# Designing a minibinder against the Psychroflexus anti-sigma factor

The target is an anti-sigma factor from Psychroflexus, and the sequence shown may be one domain of it.

Target sequence: MKPHYILFIFSLLLFTSCSNTVEFPVSDIIPAAEAKAVVMKDNNENYQIKLEIDNLTEPNRLNPPKKYYVFWAETEHGSQNLGQIKVREAMLSSKKYAELETSTPHKPLRLVISAENEVDKASPGTFTVLEANVEY

Starting binder, 69 residues: SERLREIRDILKEEFPKEYRRIKKQIKKYVKKHGRLTKEQRIELFEKLSKQYSNPDVQDLIYILIEEGQ

Co-folded model of the target and the binder:
Amino acid sequence: MKPHYILFIFSLLLFTSCSNTVEFPVSDIIPAAEAKAVVMKDNNENYQIKLEIDNLTEPNRLNPPKKYYVFWAETEHGSQNLGQIKVREAMLSSKKYAELETSTPHKPLRLVISAENEVDKASPGTFTVLEANVEY
Amino acid sequence: SERLREIRDILKEEFPKEYRRIKKQIKKYVKKHGRLTKEQRIELFEKLSKQYSNPDVQDLIYILIEEGQ
Repeated sequence: MKPHYILFIFSLLLFTSCSNTVEFPVSDIIPAAEAKAVVMKDNNENYQIKLEIDNLTEPNRLNPPKKYYVFWAETEHGSQNLGQIKVREAMLSSKKYAELETSTPHKPLRLVISAENEVDKASPGTFTVLEANVEY
Repeated sequence: SERLREIRDILKEEFPKEYRRIKKQIKKYVKKHGRLTKEQRIELFEKLSKQYSNPDVQDLIYILIEEGQ
């Protein structure tokens, strides 16, 4: 093994595992949506979560229609309401999307996006549109 | 047009760091190639859009490239 390959391999290891990327499987309910999240533990023992969703239709266009999308983390301490996901429309192209940055003091094991008629629920209802496990 | 300038100004206020970075990248590209052809504007839009996933930022890229003409 040549010495420069050893240095190169070592350099690759230094660039790994700074965050946990979560790729959401395609939803049967909103199959055009492309969702991903990044989960990162900060210096204060909180988990920072950045969610991005492309092609997110308005919740009132679902069947049945709903008023809101709500973001959840499932943790050892139960479901955590991370807030409403608001659908945005790009000002020129009119593409519908969402972004949400939030945090929780509890380790996220699974990320869930549900369609709801209320934002301030303690747990998600039965209308899950996107979900994925967080791989650590 | 007036509408495009209004949209640019709103997006500049919402994405000020991206605005500055994108303008610098466009200036560098124009300095290298001179006045851009339609094909070069499309190539530049695609190149920059790979670096910014937010669709409103991509709209800002389009506006700023077209303003340079």

The structures here are computational models, and the binding outcomes are estimates from predicted interface scores; nothing has been measured.

## The Met91 to Ser93 loop, seen from helices 1 and 4

Swap in glutamine 58 to methionine and aspartate 59 to proline, and the binder ends up, by prediction, far weaker than the starting design, which remains the running best. Both positions are on helix 4. In the starting design, the binder's Asp59 side chain hydrogen-bonds to the backbone of the target's Met91, Leu92 and Ser93, and to the Ser93 side chain. Gln58 only grazes the target's Lys95. Proline has no polar side chain to replace those hydrogen bonds, which probably hurts. The model finds no pose it trusts for this mutant, so its new contacts can't be read.

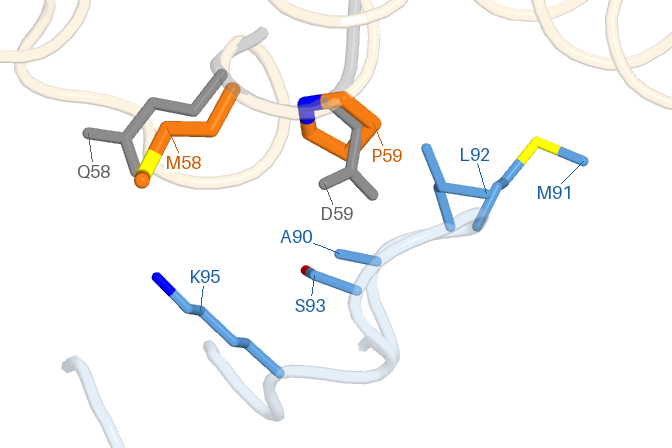
Close-up of aspartate 59 to proline and glutamine 58 to methionine near the target's Met91, Leu92, Ser93 and Lys95, with the old side chains gray, the new ones orange and the target's residues blue, the variant laid onto the earlier design's pose. Only one of the repeated predictions is pictured each time, with dashes for its possible hydrogen bonds; a bond that most other predictions lack is treated as absent in the text.

In the variant with isoleucine 7 to leucine, leucine 11 to tryptophan and aspartate 59 to serine, the bond with the target is predicted to be much weaker than in the running best, which carries on unchanged. Ile7 and Leu11 sit on helix 1 and both rest against the target's Met91, while Asp59 holds the loop from helix 4. Serine is polar but shorter and uncharged, so it may be a poor stand-in for aspartate. With three mutations made together and no reliable pose, the loss can't be pinned on any one of them.

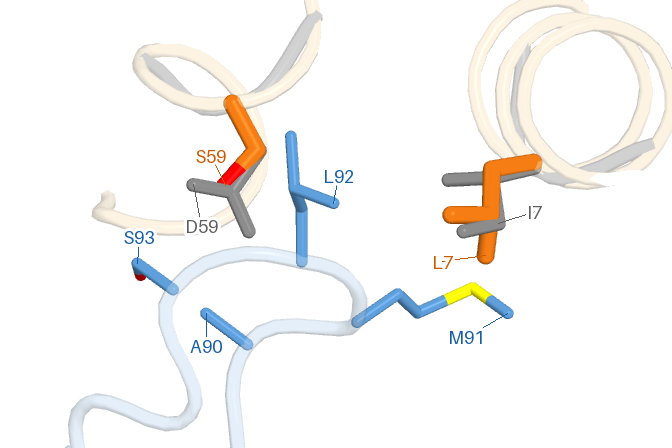
Close-up of aspartate 59 to serine and isoleucine 7 to leucine near the target's Met91, Leu92 and Ser93, the variant laid onto the earlier design's pose.

After phenylalanine 45 to tyrosine, the binder will show a predicted gain in affinity over the running best, and this mutant takes its place. Residue 45 is on helix 3 and has no steady contact with the target, either as phenylalanine or as tyrosine. The mutation adds a hydroxyl to an aromatic ring, but the interface contacts don't explain why that helps.

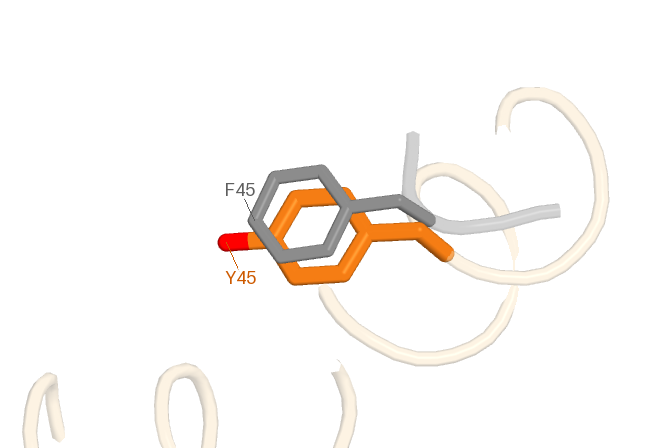
Close-up of phenylalanine 45 to tyrosine, with no target residue close enough to be drawn.

Swap in isoleucine 7 to leucine and leucine 11 to tyrosine, and the binder ends up much weaker by prediction, so the Tyr45 design stays the running best. These are the two helix 1 residues that lie against the target's Met91. Tyrosine is bulkier and more polar than leucine, which may suit this greasy contact less well. The model gives no dependable pose, and the two mutations can't be separated.

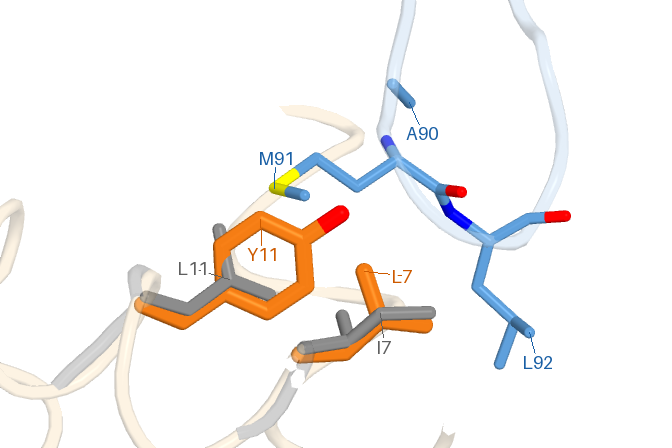
Close-up of isoleucine 7 to leucine and leucine 11 to tyrosine near the target's Met91 and Leu92, the variant laid onto the earlier design's pose.

In the variant with glutamate 14 to valine, phenylalanine 15 to alanine and aspartate 59 to asparagine, the bond with the target is, by prediction, far weaker than in the running best, which is kept. Glu14, on helix 1, forms a salt bridge with the target's Arg88. Phe15, in the loop just after, has no steady contact, and Asp59 hydrogen-bonds to the Met91 to Ser93 loop. Two of the three mutations remove a negative charge, a likely handicap beside Arg88, but the mutant's pose is too uncertain to divide the blame.

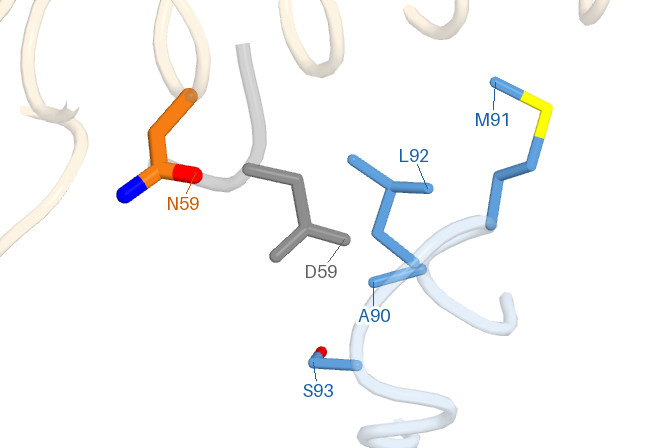
Close-up of aspartate 59 to asparagine near the target's Met91, Leu92 and Ser93.

After isoleucine 10 to methionine and leucine 11 to phenylalanine, the binder will show a large predicted loss in affinity relative to the running best, which stays as it was. Both residues sit on helix 1 and touch the target's Met91. The replacements are still hydrophobic, so greasiness alone doesn't seem to be enough; the change in side-chain shape may matter. No trustworthy pose comes out of the model to test that idea.

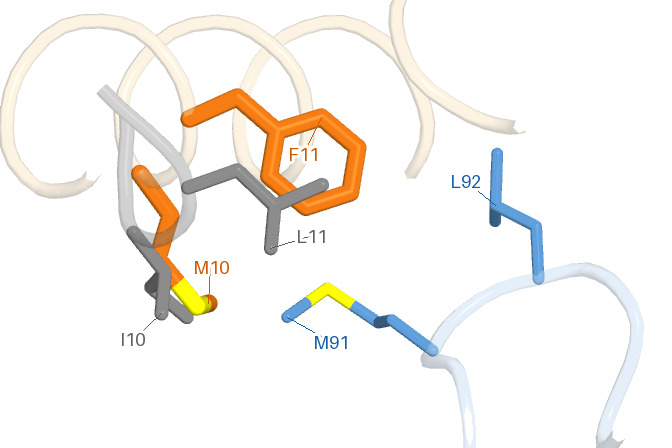
Close-up of leucine 11 to phenylalanine and isoleucine 10 to methionine near the target's Met91 and Leu92.

## The Arg88, Lys95 and Tyr97 side

Swap in phenylalanine 15 to tryptophan and isoleucine 42 to glutamate, and the binder ends up stronger by prediction, becoming the new running best. Residue 15 is in the loop after helix 1 and goes from no steady contact to a light touch on the target's Arg88 and Tyr97. Residue 42, on helix 3, has no steady contact before or after. The larger aromatic ring at 15 may help a little, but the two mutations arrive together and the contacts are too slight to settle it.

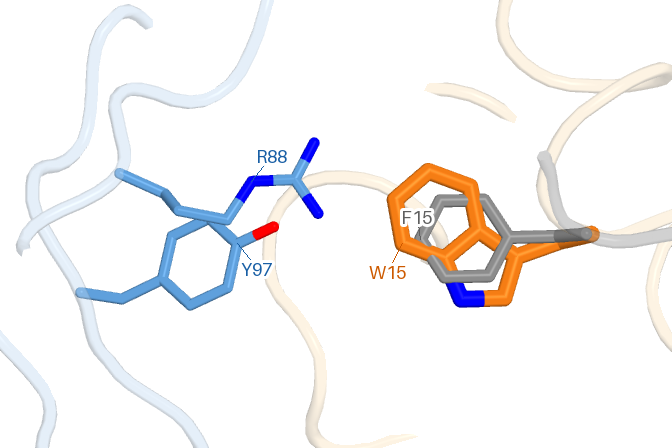
Close-up of phenylalanine 15 to tryptophan near the target's Arg88 and Tyr97.

In the glutamine 58 to lysine variant, the bond with the target is predicted to be much weaker than in the running best, so the mutation is not carried forward. Gln58, on helix 4, just brushes the target's Lys95, and Lys58 has no steady contact at all. Putting one positive charge near another is a plausible cause, though the size of the drop is surprising for so small a contact.

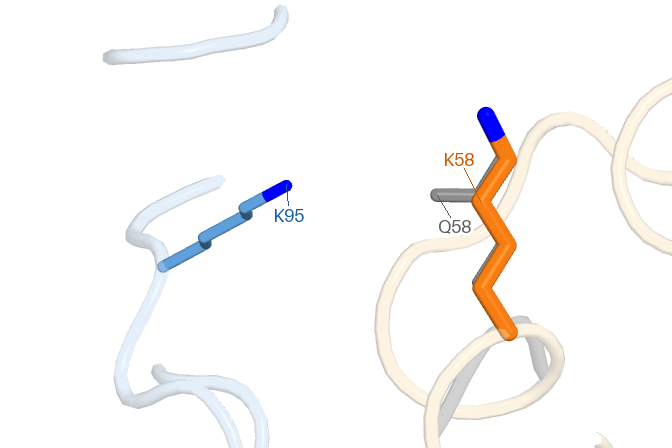
Close-up of glutamine 58 to lysine near the target's Lys95.

After isoleucine 26 to valine, lysine 38 to glutamate and aspartate 56 to serine, the binder will show a predicted gain in affinity over the running best, and all three mutations are carried forward. Residues 26 and 38, on helices 2 and 3, have no steady target contact before or after. Asp56, on helix 4, has a salt bridge with the target's Arg88, hydrogen bonds to Tyr97 and the Met91 backbone, and packing against Ala90 and Tyr97. Ser56 keeps only the hydrogen bond and packing with Tyr97.

Elsewhere, the binder's Asn54 gains a hydrogen bond to Tyr97, while Leu11 loses its contact with Met91 and Asp59 its packing on Ser93. On balance the listed contacts shrink, so they don't explain the gain, and no single mutation can be credited.

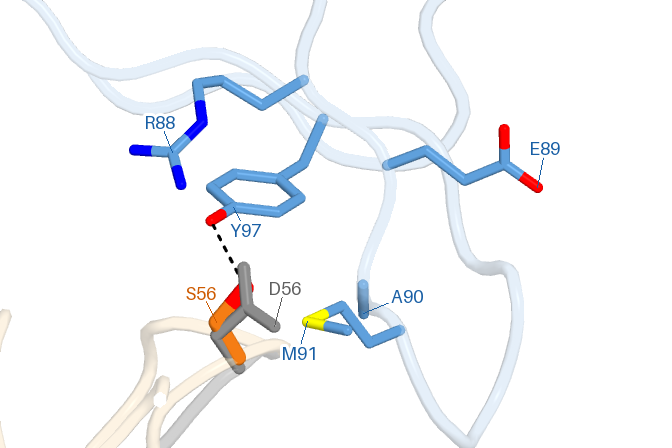
Close-up of aspartate 56 to serine near the target's Arg88, Ala90, Met91 and Tyr97.

Swap in isoleucine 7 to threonine, glutamate 14 to aspartate and proline 55 to phenylalanine, and the binder ends up far weaker by prediction, leaving the Ser56 design as the running best. Ile7 packs against the target's Met91, Glu14 pairs with Arg88, and Pro55, at the start of helix 4, nestles against Lys95 and Tyr97. Threonine is smaller and more polar than isoleucine, a likely poor trade against Met91. Three contact positions change at once and the pose is unreliable, so their shares stay unknown.

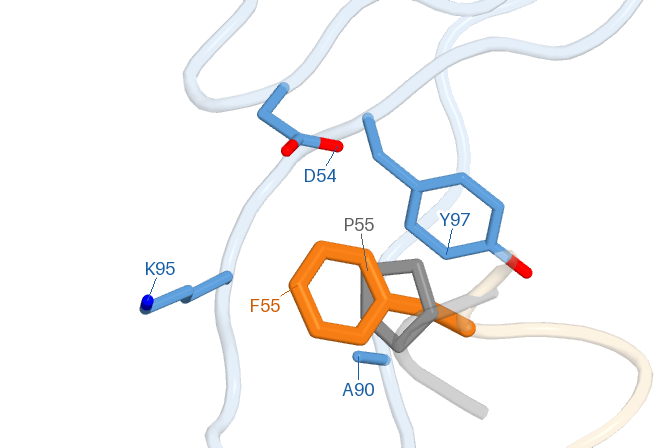
Close-up of proline 55 to phenylalanine near the target's Asp54, Ala90, Lys95 and Tyr97.

## Back to Asp59, and its neighbor at position 56

In the variant with glutamate 13 to lysine and aspartate 59 to glutamate, the bond with the target is, by prediction, much weaker than in the running best, which stands. Residue 13, on helix 1, has no steady contact in either form. Glu59 keeps the hydrogen bonds to the target's Met91, Leu92 and Ser93 and adds packing on Ala90, and the binder's Ile7 also reaches Leu92. On paper little is lost, so the contacts don't account for the drop.

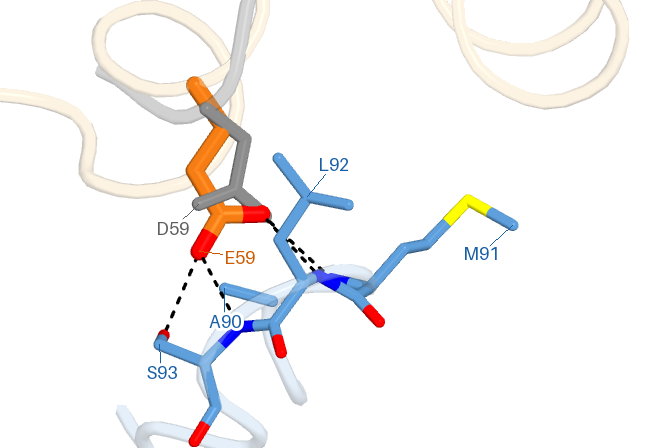
Close-up of aspartate 59 to glutamate near the target's Ala90, Met91, Leu92 and Ser93.

After leucine 4 to asparagine and aspartate 59 to asparagine, the binder will show a large predicted loss in affinity relative to the running best, which remains in place. Leu4, near the start of helix 1, packs on the target's Leu92, and Asp59 hydrogen-bonds to the same loop. Swapping a hydrophobic side chain for a polar one against Leu92 is a likely cost, but the second mutation may cost as much. The model can't place this mutant with any confidence.

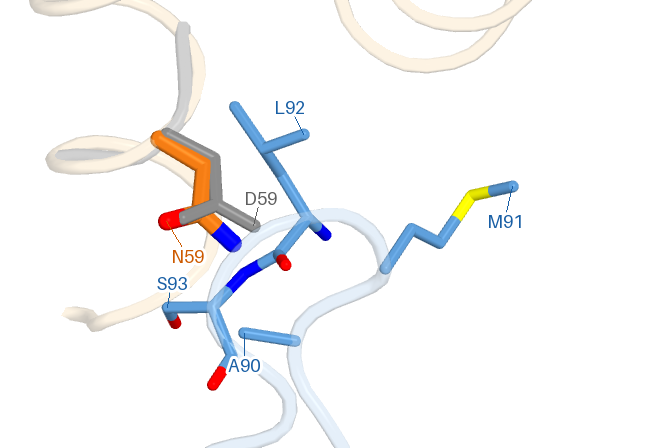
Close-up of aspartate 59 to asparagine near the target's Met91, Leu92 and Ser93, the variant laid onto the earlier design's pose.

Swap in serine 56 to asparagine, and the binder ends up binding about as well as the running best, by prediction, so Ser56 is retained. Asn56 still hydrogen-bonds to the target's Tyr97, adds a hydrogen bond to the Met91 backbone, and packs on Ala90 instead of Tyr97. The binder's Leu11 and Asp59 regain packing on Met91 and Ser93, while Asn54 loses its hydrogen bond to Tyr97. Both side chains are small, polar and uncharged, and the gains and losses seem to cancel.

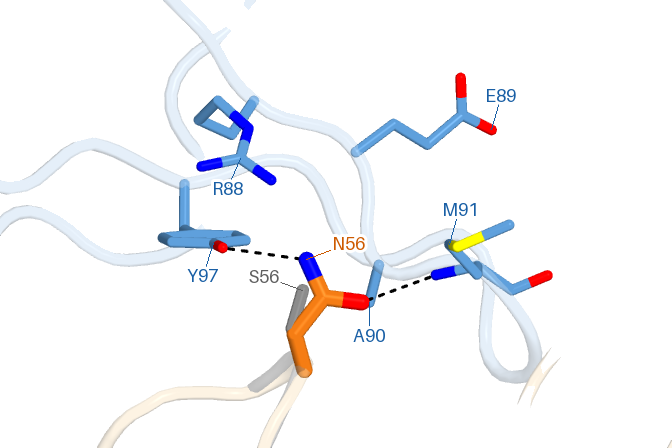
Close-up of serine 56 to asparagine near the target's Arg88, Ala90, Met91 and Tyr97.

## Helix 1: Glu14 facing Arg88, and the residues facing Met91

In the variant with arginine 3 to asparagine and glutamate 14 to leucine, the bond with the target is predicted to be far weaker than in the running best, and neither mutation is kept. Arg3 makes only a faint contact with the target's Met91, and Asn3 makes none. Glu14 has the salt bridge with Arg88, and Leu14 has no steady contact. Leucine carries no charge to offer an arginine, which is probably part of the loss.

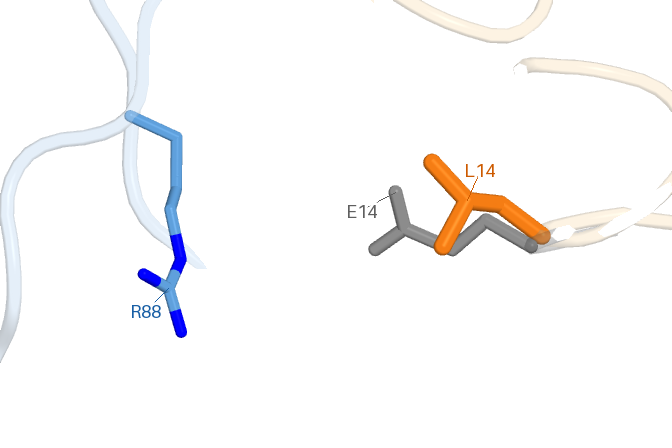
Close-up of glutamate 14 to leucine near the target's Arg88.

After isoleucine 7 to methionine and glutamate 14 to lysine, the binder will show a large predicted loss in affinity relative to the running best, which is unchanged. Met7 does well on contacts, touching both Met91 and Leu92 of the target, and the binder's Leu11 regains Met91. Against that, Leu4 lets go of Leu92 and the salt bridge to Arg88 disappears. Lysine facing arginine sets positive against positive, a likely penalty, though this pair doesn't isolate it.

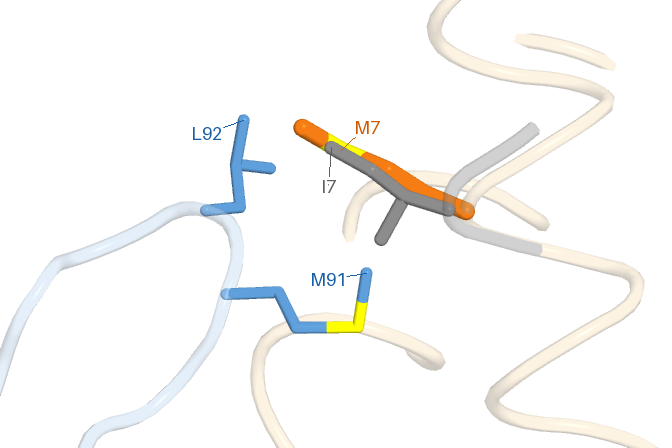
Close-up of isoleucine 7 to methionine near the target's Met91 and Leu92.

Swap in glutamate 14 to lysine alone, and the binder ends up weaker by prediction, so Glu14 stays in the running best. The salt bridge with the target's Arg88 is gone and Lys14 makes no steady contact, which fits the charge argument. The drop is smaller than when methionine 7 comes along, a hint that Met7 doesn't help despite its extra contact.

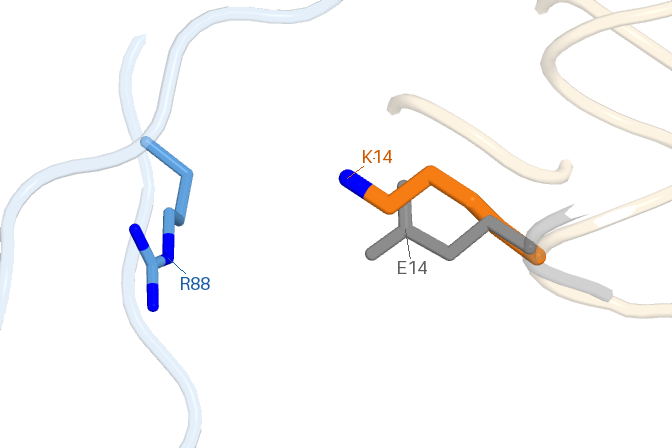
Close-up of glutamate 14 to lysine near the target's Arg88.

In the glutamate 14 to aspartate variant, the bond with the target is, by prediction, weaker than in the running best, which holds its place. Aspartate has the same negative charge but a shorter side chain, and the model shows no steady contact with the target's Arg88. Charge alone seems not to be enough here; reach probably matters too.

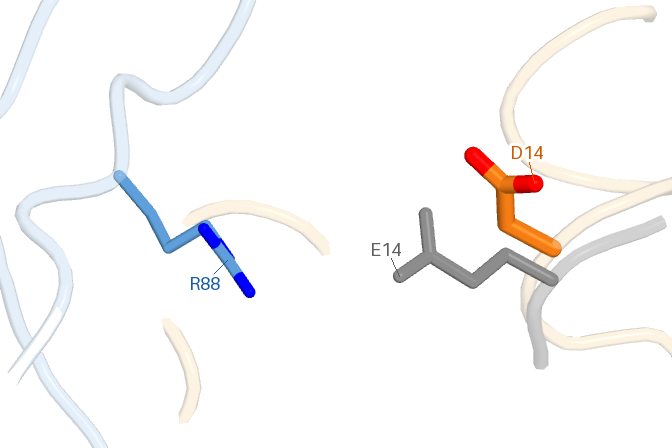
Close-up of glutamate 14 to aspartate near the target's Arg88.

After isoleucine 10 to tryptophan, the binder will show a predicted loss in affinity relative to the running best, so Ile10 is kept. Both side chains pack on the target's Met91, so the contact itself survives. Tryptophan is much larger, and its bulk may fit less comfortably, but the contact list can't confirm that.

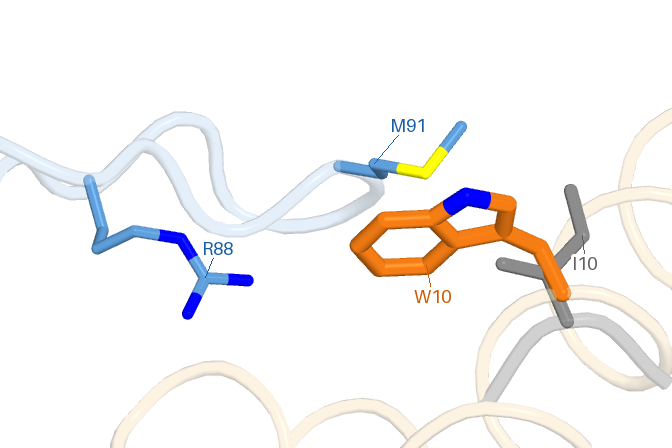
Close-up of isoleucine 10 to tryptophan near the target's Arg88 and Met91.

## The loop at Asn54

Swap in asparagine 54 to tyrosine, and the binder ends up far weaker by prediction, with the running best unchanged. Asn54, in the loop leading into helix 4, hydrogen-bonds to the target's Tyr97 and Glu99 and packs on both. Tyr54 packs on Glu52 and Glu99 but has neither hydrogen bond and no longer packs on Tyr97. A big aromatic ring seems a poor trade for a small polar side chain at this spot.

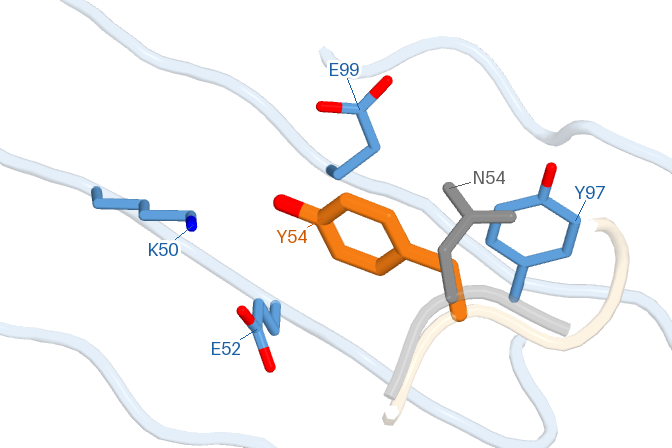
Close-up of asparagine 54 to tyrosine near the target's Glu52, Tyr97 and Glu99.

## The overall best design

The best design overall is the mutant that brought in Val26, Glu38 and Ser56, on top of Tyr45, Trp15 and Glu42. It is predicted to bind far better than the starting design, and its modelled interface is confident.

Final binder: SERLREIRDILKEEWPKEYRRIKKQVKKYVKKHGRLTEEQREELYEKLSKQYSNPSVQDLIYILIEEGQ

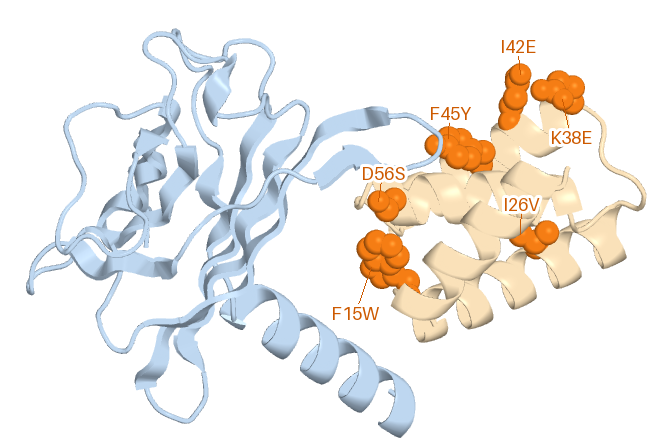
The whole final complex, with the target pale blue, the binder pale orange and the side chains that differ from the start shown as orange spheres.

## What this target wants from a binder

The predictions favor a hydrophobic face on helix 1, with Leu4 against the target's Leu92 and Ile7 and Ile10 against Met91. Tryptophan at 10 is predicted to cost affinity on its own. The swaps tried at 4, 7 and 11 all fall in losing combinations, so keeping the original residues is the cautious choice, not a proven need. Leu11 touches Met91 in some models but not in the final one. From helix 4, Tyr62 and Ile63 also pack on Leu92, and neither has been varied.

At position 14, the predictions favor glutamate, long enough and negative enough to pair with Arg88. Lysine and aspartate each lose on their own, and valine and leucine appear only in losing combinations.

At position 59, they favor aspartate, hydrogen-bonded to the Met91 to Ser93 loop. Proline, serine, asparagine and glutamate all go with large predicted losses, though always alongside other mutations. Position 56 is more forgiving: serine and asparagine come out about level, and both hydrogen-bond to Tyr97.

Near Tyr97 and Glu99, a small polar asparagine at 54 is favored over tyrosine. Pro55 packs on Lys95 and Tyr97, and its only replacement, phenylalanine, was tested in a losing group. A lysine at 58, close to the target's Lys95, is best avoided.

Finally, several mutations in the winning design sit away from the target. Tyr45 is predicted to help on its own with no contact to explain it, so positions outside the interface are worth testing too.